Editing a nanobody against a rhodanese-like protein

The target, a rhodanese-like domain-containing protein from Veillonellaceae: MKKVFIALTILLSCYVSANANYQITDTLDSSATYIDIRSINAKERLGADMKGAIWVDPHSLMDINDFLKSADKKKKYIIFCSCPHEEYSTALAEMMNREGFENIFILKDGWDVISNHHLTVRRSLL

The starting nanobody: QVQLVESGGGLVQPGGSLRLSCAASGFTFSDVLINWYRQVPGQGLEWVTSIYPFGYTRYADSVKGRFTVSRDNPKSTVSLQMNSLKPEDTGVYYCMALGYDDDDTRHWGQGTQVTVSS

In silico complex, binder last:
């Protein structure tokens, strides 16, 4: 009895703990806070930013640590990059999860979705 | 011309250790994500570990606690320390560099054979 009960508890804990505190989404949410983790080179090449997104430089440990330390952990966050398989968004999501952030989402196809919904401002007009 | 060259593979008994190396050239190494994948006999290509430019590391559950990835940016190398090796770790190990942009090209090494067998 105890072995079966312990095994079920462990399985449920592992299932819930494994990737449990962040999820992939393909939909936008106007109530969410958006985190742009595109590199400065990608932002310059793409020529546009999302209105109101918070930029976290993926190549700056200081920038990442400042965000993790100072941000409101209770907000809903949607993280996006321009990386092909959300590699940088996933790393930030895992770090946010370890820091106790409560509502973490990774936007599938990231920047492509943002730009297709006309949520952008140009970085350089002239 | 981006090049990645793996080395350090070989034959080892169960419970043994190996240290793989991935030497890179032809790009700014400190700006790229380096991944290790393995081709296990009878299975597809399996992600093993990643090391990010800012030093964050990720591991597949099957190797967590046994494998350690590290990078030496001045030498443009990544190392994979593999401890407590099991027969199921047998395979060809590849390093892969991923640049950070929308049209990223994945750059693969040639692979190095790891065989864990009595």
């Amino acid at each position: 009895m105890k072995k079966v009960f312990i095994a079920l508890t462990i399985l449920l804990s592992c299932y819930v703990s494994a990737n449990a505190n962040y999820q992939i989404t393909d939909t936008l949410d106007s109530s969410a806070t958006y985190i742009d983790i595109r590199s400065i080179n990608a932002k310059e090449r793409l020529g546009a930013d999302m209105k109101g997104a918070i930029w976290v430089d993926p190549h700056s440990l200081m920038d990442i640590n400042d965000f993790l330390k100072s941000a409101d952990k209770k907000k809903k966050y949607i993280i996006f990059c321009s990386c092909p398989h959300e590699e940088y968004s996933t790393a930030l999501a895992e770090m946010m999860n370890r820091e106790g952030f409560e509502n973490i989402f990774i936007l599938k196809d990231g920047w492509d979705v943002i730009s297709n919904h006309h949520l952008t401002v140009r970085r350089s007009l002239l | 011309q981006v090049q990645l060259v793996e080395s350090g593979g070989g034959l080892v008994q169960p419970g043994g250790s190996l240290r793989l190396s991935c030497a890179a050239s032809g790009f700014t190494f400190s700006d790229v994500l380096i991944n290790w994948y393995r081709q296990v006999p009878g299975q597809g290509l399996e992600w093993v570990t990643s090391i990010y430019p800012f030093g964050y590391t990720r591991y597949a559950d099957s190797v967590k606690g046994r494998f350690t990835v590290s990078r030496d940016n001045p030498k443009s190398t990544v190392s994979l320390q593999m401890n407590s090796l099991k027969p199921e770790d047998t395979g060809v190990y590849y390093c892969m560099a991923l640049g950070y942009d929308d049209d990223d090209t994945r750059h693969w090494g040639q692979g190095t054979q790891v065989t864990v067998s009595s």

Residues are numbered sequentially along each chain. The binder's CDR2 loop lies against the target's helical stretch from Glu87 to Arg98, while CDR3 reaches toward target Ser39, Arg45 and Pro84. Nothing here is measured in a lab: structures and outcomes are all computed predictions. Each mutant is compared with the baseline, the best design so far.

Problem: Is the mutant with glutamate in place of Asp31 a stronger binder?

Solution: No, it is predicted to bind about as well. In CDR1, Asp31 grazes target His59 and Tyr88, and glutamate grazes only His59. So marginal a contact probably gains little from extra length. The baseline stays.

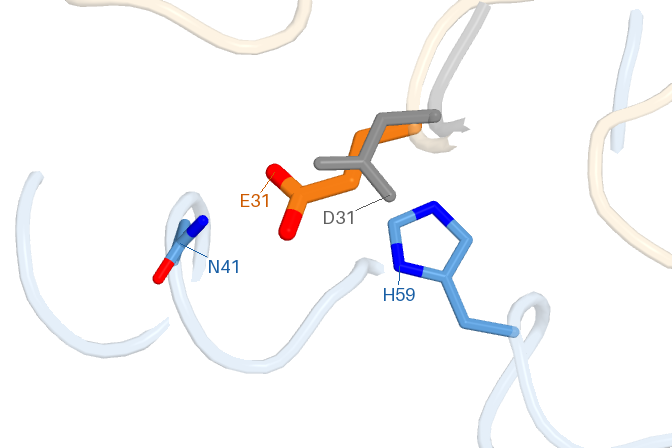
Glutamate in place of Asp31 near Asn41 and His59, with the old side chain gray, the new one orange and target residues blue. The close-ups each come from a single predicted structure, whose polar contacts are dashed; only those that persist from model to model count as bonds in the text.

Problem: Does glycine in place of Asp102 improve binding?

Solution: No, predicted binding stays about the same, and the edit is dropped. This CDR3 aspartate forms a salt bridge with target Arg45 but also sits near the negative target Asp112. Glycine gives up both attraction and repulsion, which may cancel.

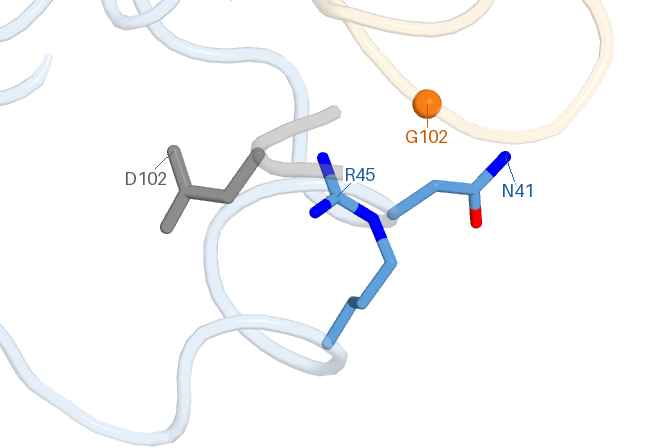
Glycine in place of Asp102 near target Asn41 and Arg45, with the old binder laid onto the new pose.

Problem: Will the target be held less tightly with histidine in place of Tyr52 and asparagine in place of Asp102?

Solution: Yes, the prediction is weaker, with no reliable pose. Tyr52, in CDR2, normally hydrogen-bonds to the backbone of target Glu87 and rests against Glu87, Tyr88 and Ala91. Since position 102 tolerates glycine, the shorter histidine is the likelier cause, though it is not tested alone.

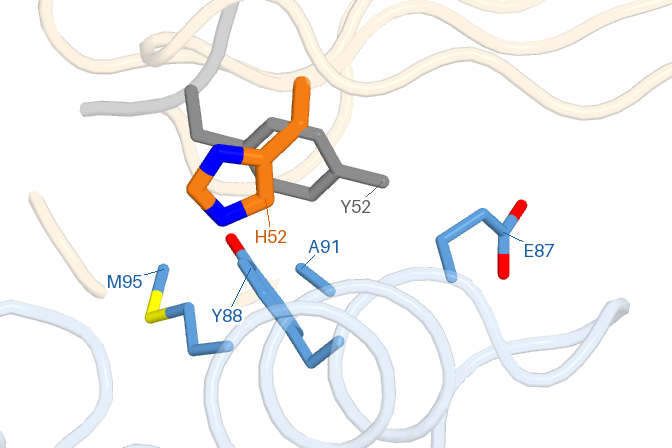
Histidine in place of Tyr52, with target Glu87, Tyr88, Ala91 and Met95.

Problem: Does binding go down with valine in place of Leu33?

Solution: Yes, predicted binding falls, and the pose becomes uncertain. Leu33, in CDR1, lies against target Glu87. Valine is also hydrophobic but shorter, so reach seems to matter.

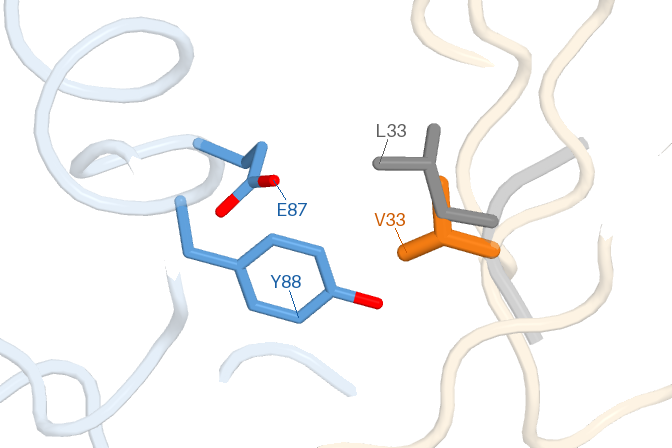
Valine in place of Leu33, with target Glu87 and Tyr88.

Problem: Do valine in place of Asp31 and methionine in place of Tyr56 make a stronger binder?

Solution: No, it is predicted to be weaker and has no dependable pose. Tyr56 in CDR2 covers target Ala91, Glu94, Met95 and Arg98, hydrogen-bonding to both charged residues. Methionine lacks the ring and hydroxyl, a plausible cause, but valine may contribute.

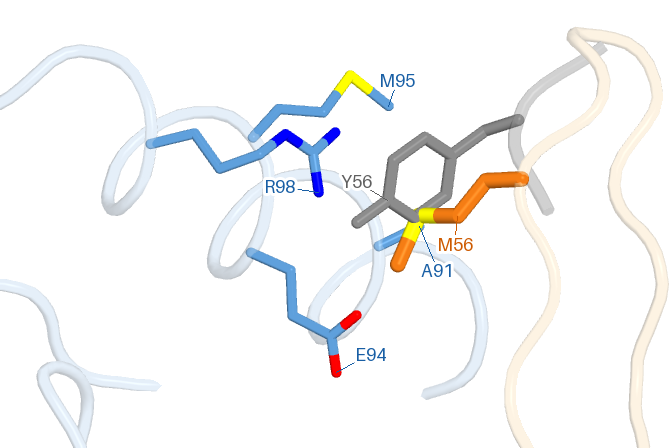
Methionine in place of Tyr56, with target Ala91, Glu94, Met95 and Arg98.

Problem: Do threonine in place of Val32 and glycine in place of Leu33 help binding?

Solution: No, predicted binding is far worse, and the binder cannot be placed reliably. Val32 only brushes target Tyr88, whereas glycine removes the whole side chain that meets target Glu87. That fits the valine result at 33, without clearing threonine.

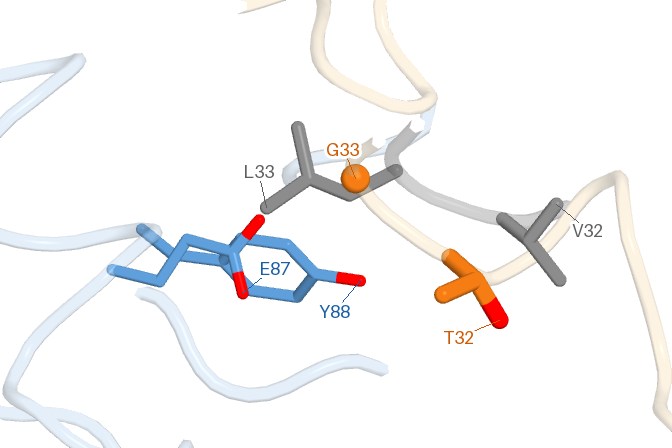
Glycine in place of Leu33 and threonine in place of Val32, with target Glu87 and Tyr88.

Problem: Will the grip loosen with glutamate in place of Asp31, alanine in place of Val32 and tryptophan in place of Phe54?

Solution: No, it is predicted to tighten, and all three edits enter the baseline. In CDR2, Phe54 touches target Pro58, Ile64, Tyr88 and Met95. Tryptophan trades Tyr88 for Leu61 and Ala91, plausibly filling this hydrophobic patch better. The pose shifts: Glu31 makes a backbone hydrogen bond with target His59, Ala32 has no steady contact, and binder Asp103 gains hydrogen bonds to target Ser39. No single edit can take the credit.

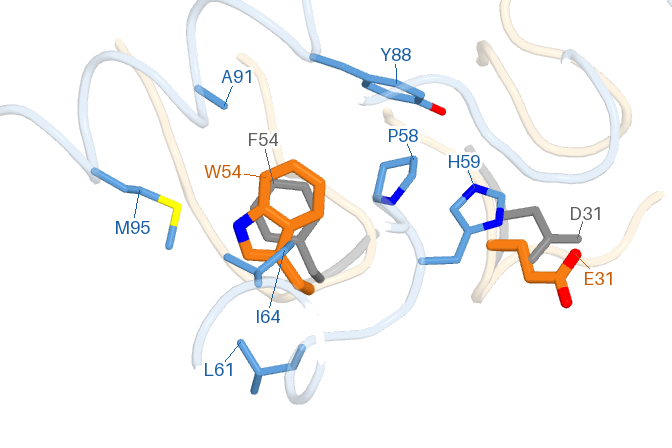
Tryptophan in place of Phe54 and glutamate in place of Asp31, with target Pro58, His59, Leu61, Ile64, Tyr88, Ala91 and Met95.

Problem: Does binding drop with phenylalanine in place of Tyr52?

Solution: Yes, it is predicted to drop. The ring still meets target Glu87, Tyr88 and Ala91, but the hydrogen bond to the Glu87 backbone goes, as do a few contacts elsewhere. The hydroxyl appears to help seat the binder.

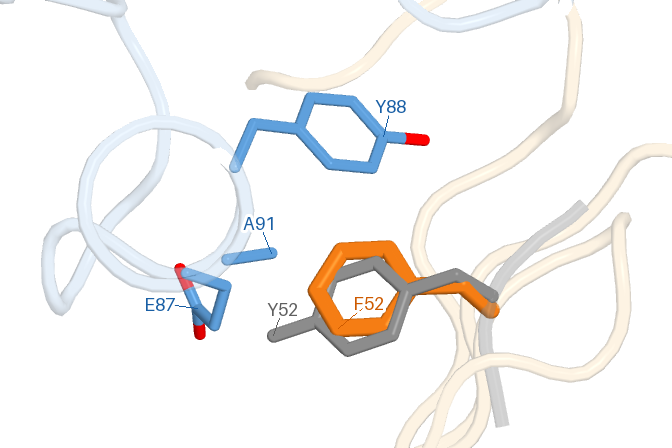
Phenylalanine in place of Tyr52, with target Glu87, Tyr88 and Ala91.

Problem: Is the mutant with serine in place of Tyr52 a stronger binder?

Solution: No, it is predicted to be far weaker, with no trustworthy pose. Serine has a hydroxyl but no ring to carry it to target Glu87 or to cover Tyr88 and Ala91. The position seems to need both.

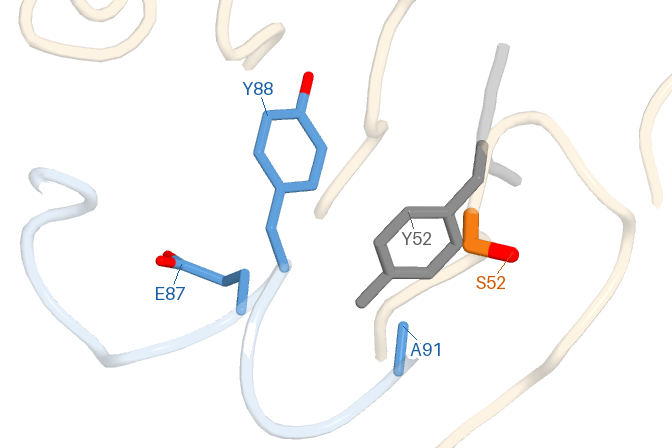
Serine in place of Tyr52, with target Glu87, Tyr88 and Ala91.

Problem: Do aspartate in place of Glu31 and valine in place of Asp104 improve binding?

Solution: Yes, predicted binding goes up, and both edits are kept. Asp31 retains the backbone hydrogen bond with target His59 and also nestles against it. In CDR3, Val104 skims target Ser82 and Pro84 just as aspartate does. Binder Tyr100 gains a backbone hydrogen bond with target Asn41, and binder Asp101 a salt bridge with target Arg45. Shedding a charge may help this acidic loop settle, but the edits are not separated.

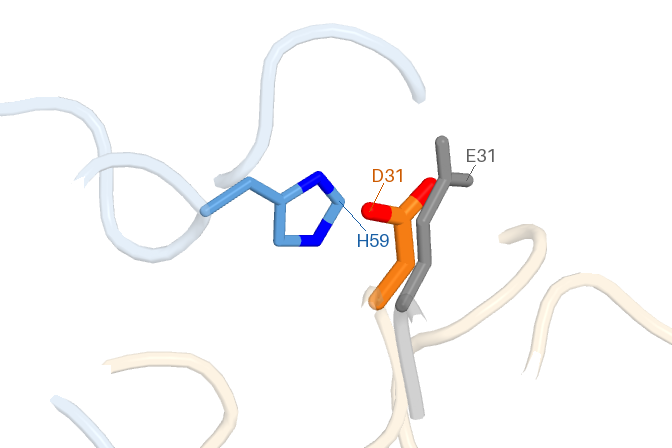
Aspartate in place of Glu31, with target His59.

Problem: Will the target be bound less tightly with glutamate in place of Asp31, phenylalanine in place of Tyr52 and glutamate in place of Asp102?

Solution: Yes, far less tightly in the prediction. The hydrogen bonds to target His59 and Glu87 both vanish. Position 102 leaves target Arg45 for Ser82, Cys83 and Tyr88 as the pose shifts, and these new contacts apparently do not compensate.

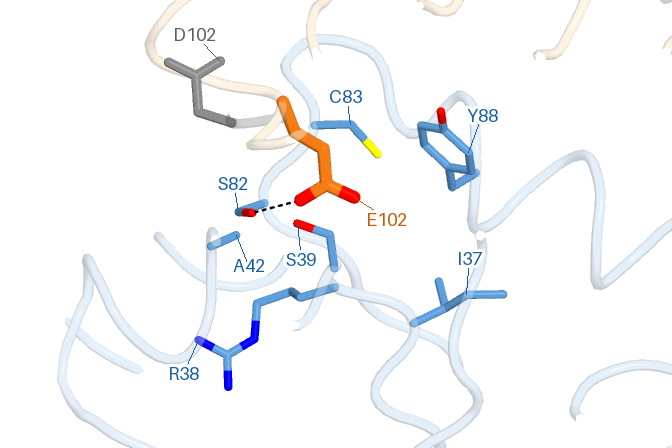
Glutamate in place of Asp102, with target Ile37, Arg38, Ser39, Ala42, Ser82, Cys83 and Tyr88.

Problem: Does binding go down with just glutamate in place of both Asp31 and Asp102?

Solution: Yes, predicted binding falls. Glu31 only grazes target His59 and Tyr88, while Glu102 bonds to the target Ser39 backbone and binder Asp103 loses that bond. The longer acid may displace its neighbor. The loss is milder than with Phe52 included, again favoring tyrosine there.

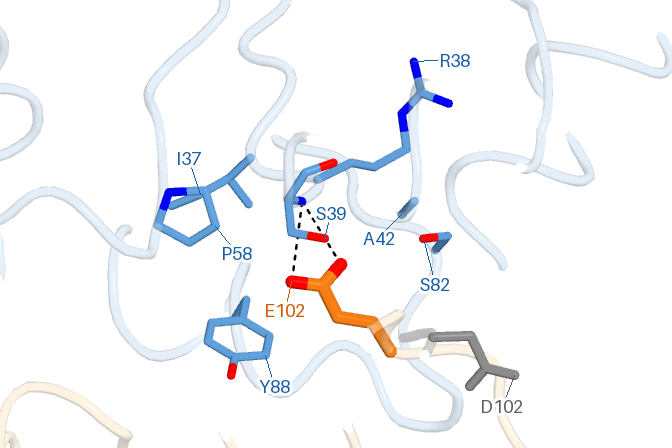
Glutamate in place of Asp102 near target Ile37, Arg38, Ser39, Ala42, Pro58, Ser82 and Tyr88, with the old binder laid onto the new pose.

Problem: Do proline in place of Asp31, leucine in place of Pro53 and aspartate in place of Arg106 make a stronger binder?

Solution: No, a weaker one is predicted. The pose moves, and positions 31 and 53 both lose target His59. In CDR3, Arg106 forms a salt bridge with target Glu87, which aspartate cannot, and it rests on target Pro84 instead. Any of these changes could matter.

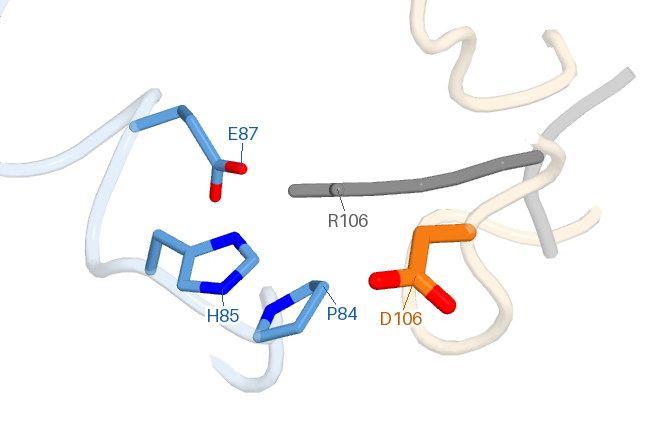
Aspartate in place of Arg106, with target Pro84, His85 and Glu87.

Problem: Do glutamate in place of Asp31 and glycine in place of Arg106 help binding?

Solution: No, predicted binding worsens. Glycine gives up the salt bridge to target Glu87, and Glu31 loses the hydrogen bond with target His59. Both mutants lacking Arg106 suggest its charge is useful, but both also change position 31.

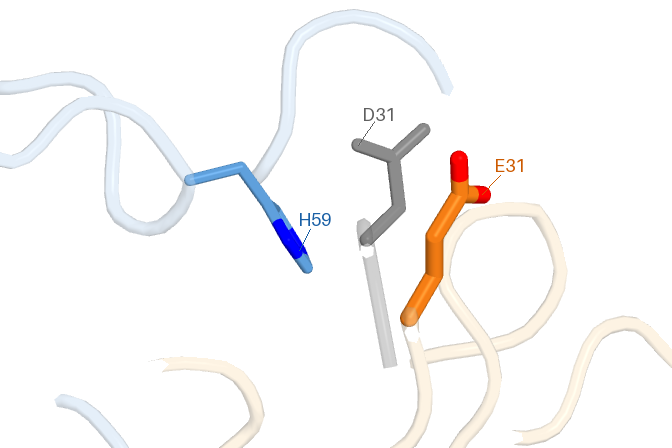
Glutamate in place of Asp31, with target His59.

Problem: Will the target be held less tightly with tyrosine in place of Asp101?

Solution: No, it is predicted to be held more tightly, and this becomes the baseline. The CDR3 residue keeps its backbone hydrogen bond with target Arg45 and exchanges a salt bridge for packing against it. An aromatic ring suits arginine's broad, charged end, and one less acid may ease repulsion within the loop.

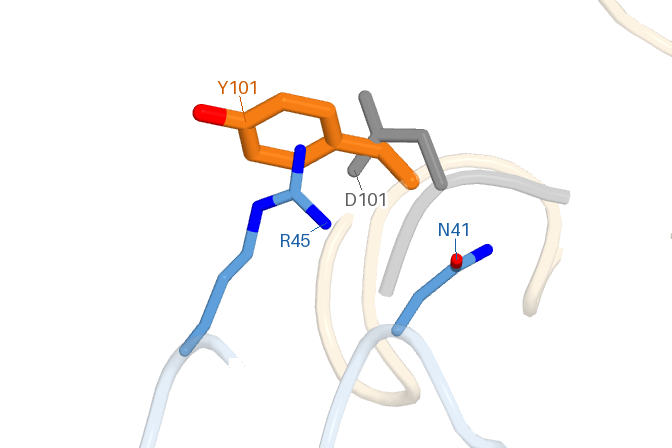
Tyrosine in place of Asp101, with target Asn41 and Arg45.

Problem: Does binding fall with threonine in place of Asp31, arginine in place of Leu33 and glutamate in place of Tyr101?

Solution: Yes, predicted binding falls sharply, leaving no credible pose. The replaced residues touch target His59, Glu87, Tyr88 and Arg45. Arginine and glutamate might seem good partners for Glu87 and Arg45, but the lost packing may matter more. The causes cannot be separated.

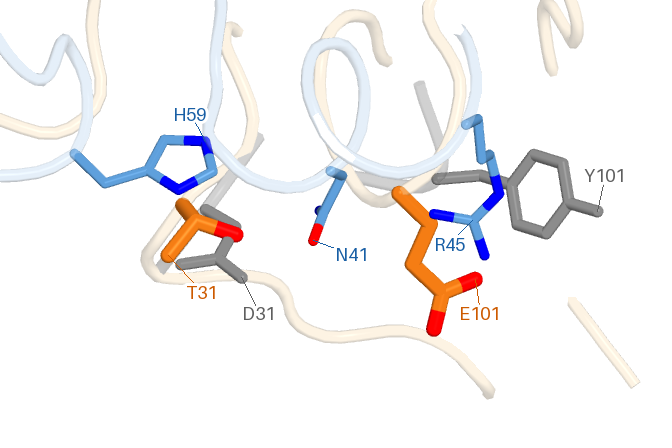
Glutamate in place of Tyr101 and threonine in place of Asp31 near target Asn41, Arg45 and His59, with the mutant laid onto the earlier design's pose.

The best design carries Ala32, Trp54, Tyr101 and Val104, with Asp31 restored. It has a confidently modelled interface and is predicted to bind far better than the start.

Its sequence: QVQLVESGGGLVQPGGSLRLSCAASGFTFSDALINWYRQVPGQGLEWVTSIYPWGYTRYADSVKGRFTVSRDNPKSTVSLQMNSLKPEDTGVYYCMALGYYDDVTRHWGQGTQVTVSS

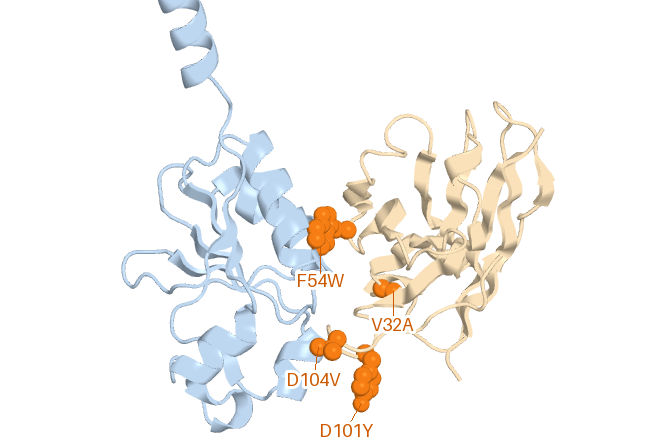
The final complex, with the target pale blue, the binder pale orange and side chains that differ from the start as orange spheres.

For this target, the predictions favor tyrosine at binder position 52, with both ring and hydroxyl, and leucine at 33, against target Glu87 and Tyr88. They favor an aromatic ring at 101 beside target Arg45. With less direct evidence, they support tryptophan at 54 on the hydrophobic patch, Tyr56 and Arg58 at target Glu94, Asp31 at target His59, Asp103 at target Ser39 and Ser82, and Arg106 opposite target Glu87. They argue against shrinking 33 or 52 and, more tentatively, against putting a charge at 33, lengthening the acid at 102 or removing the positive charge at 106.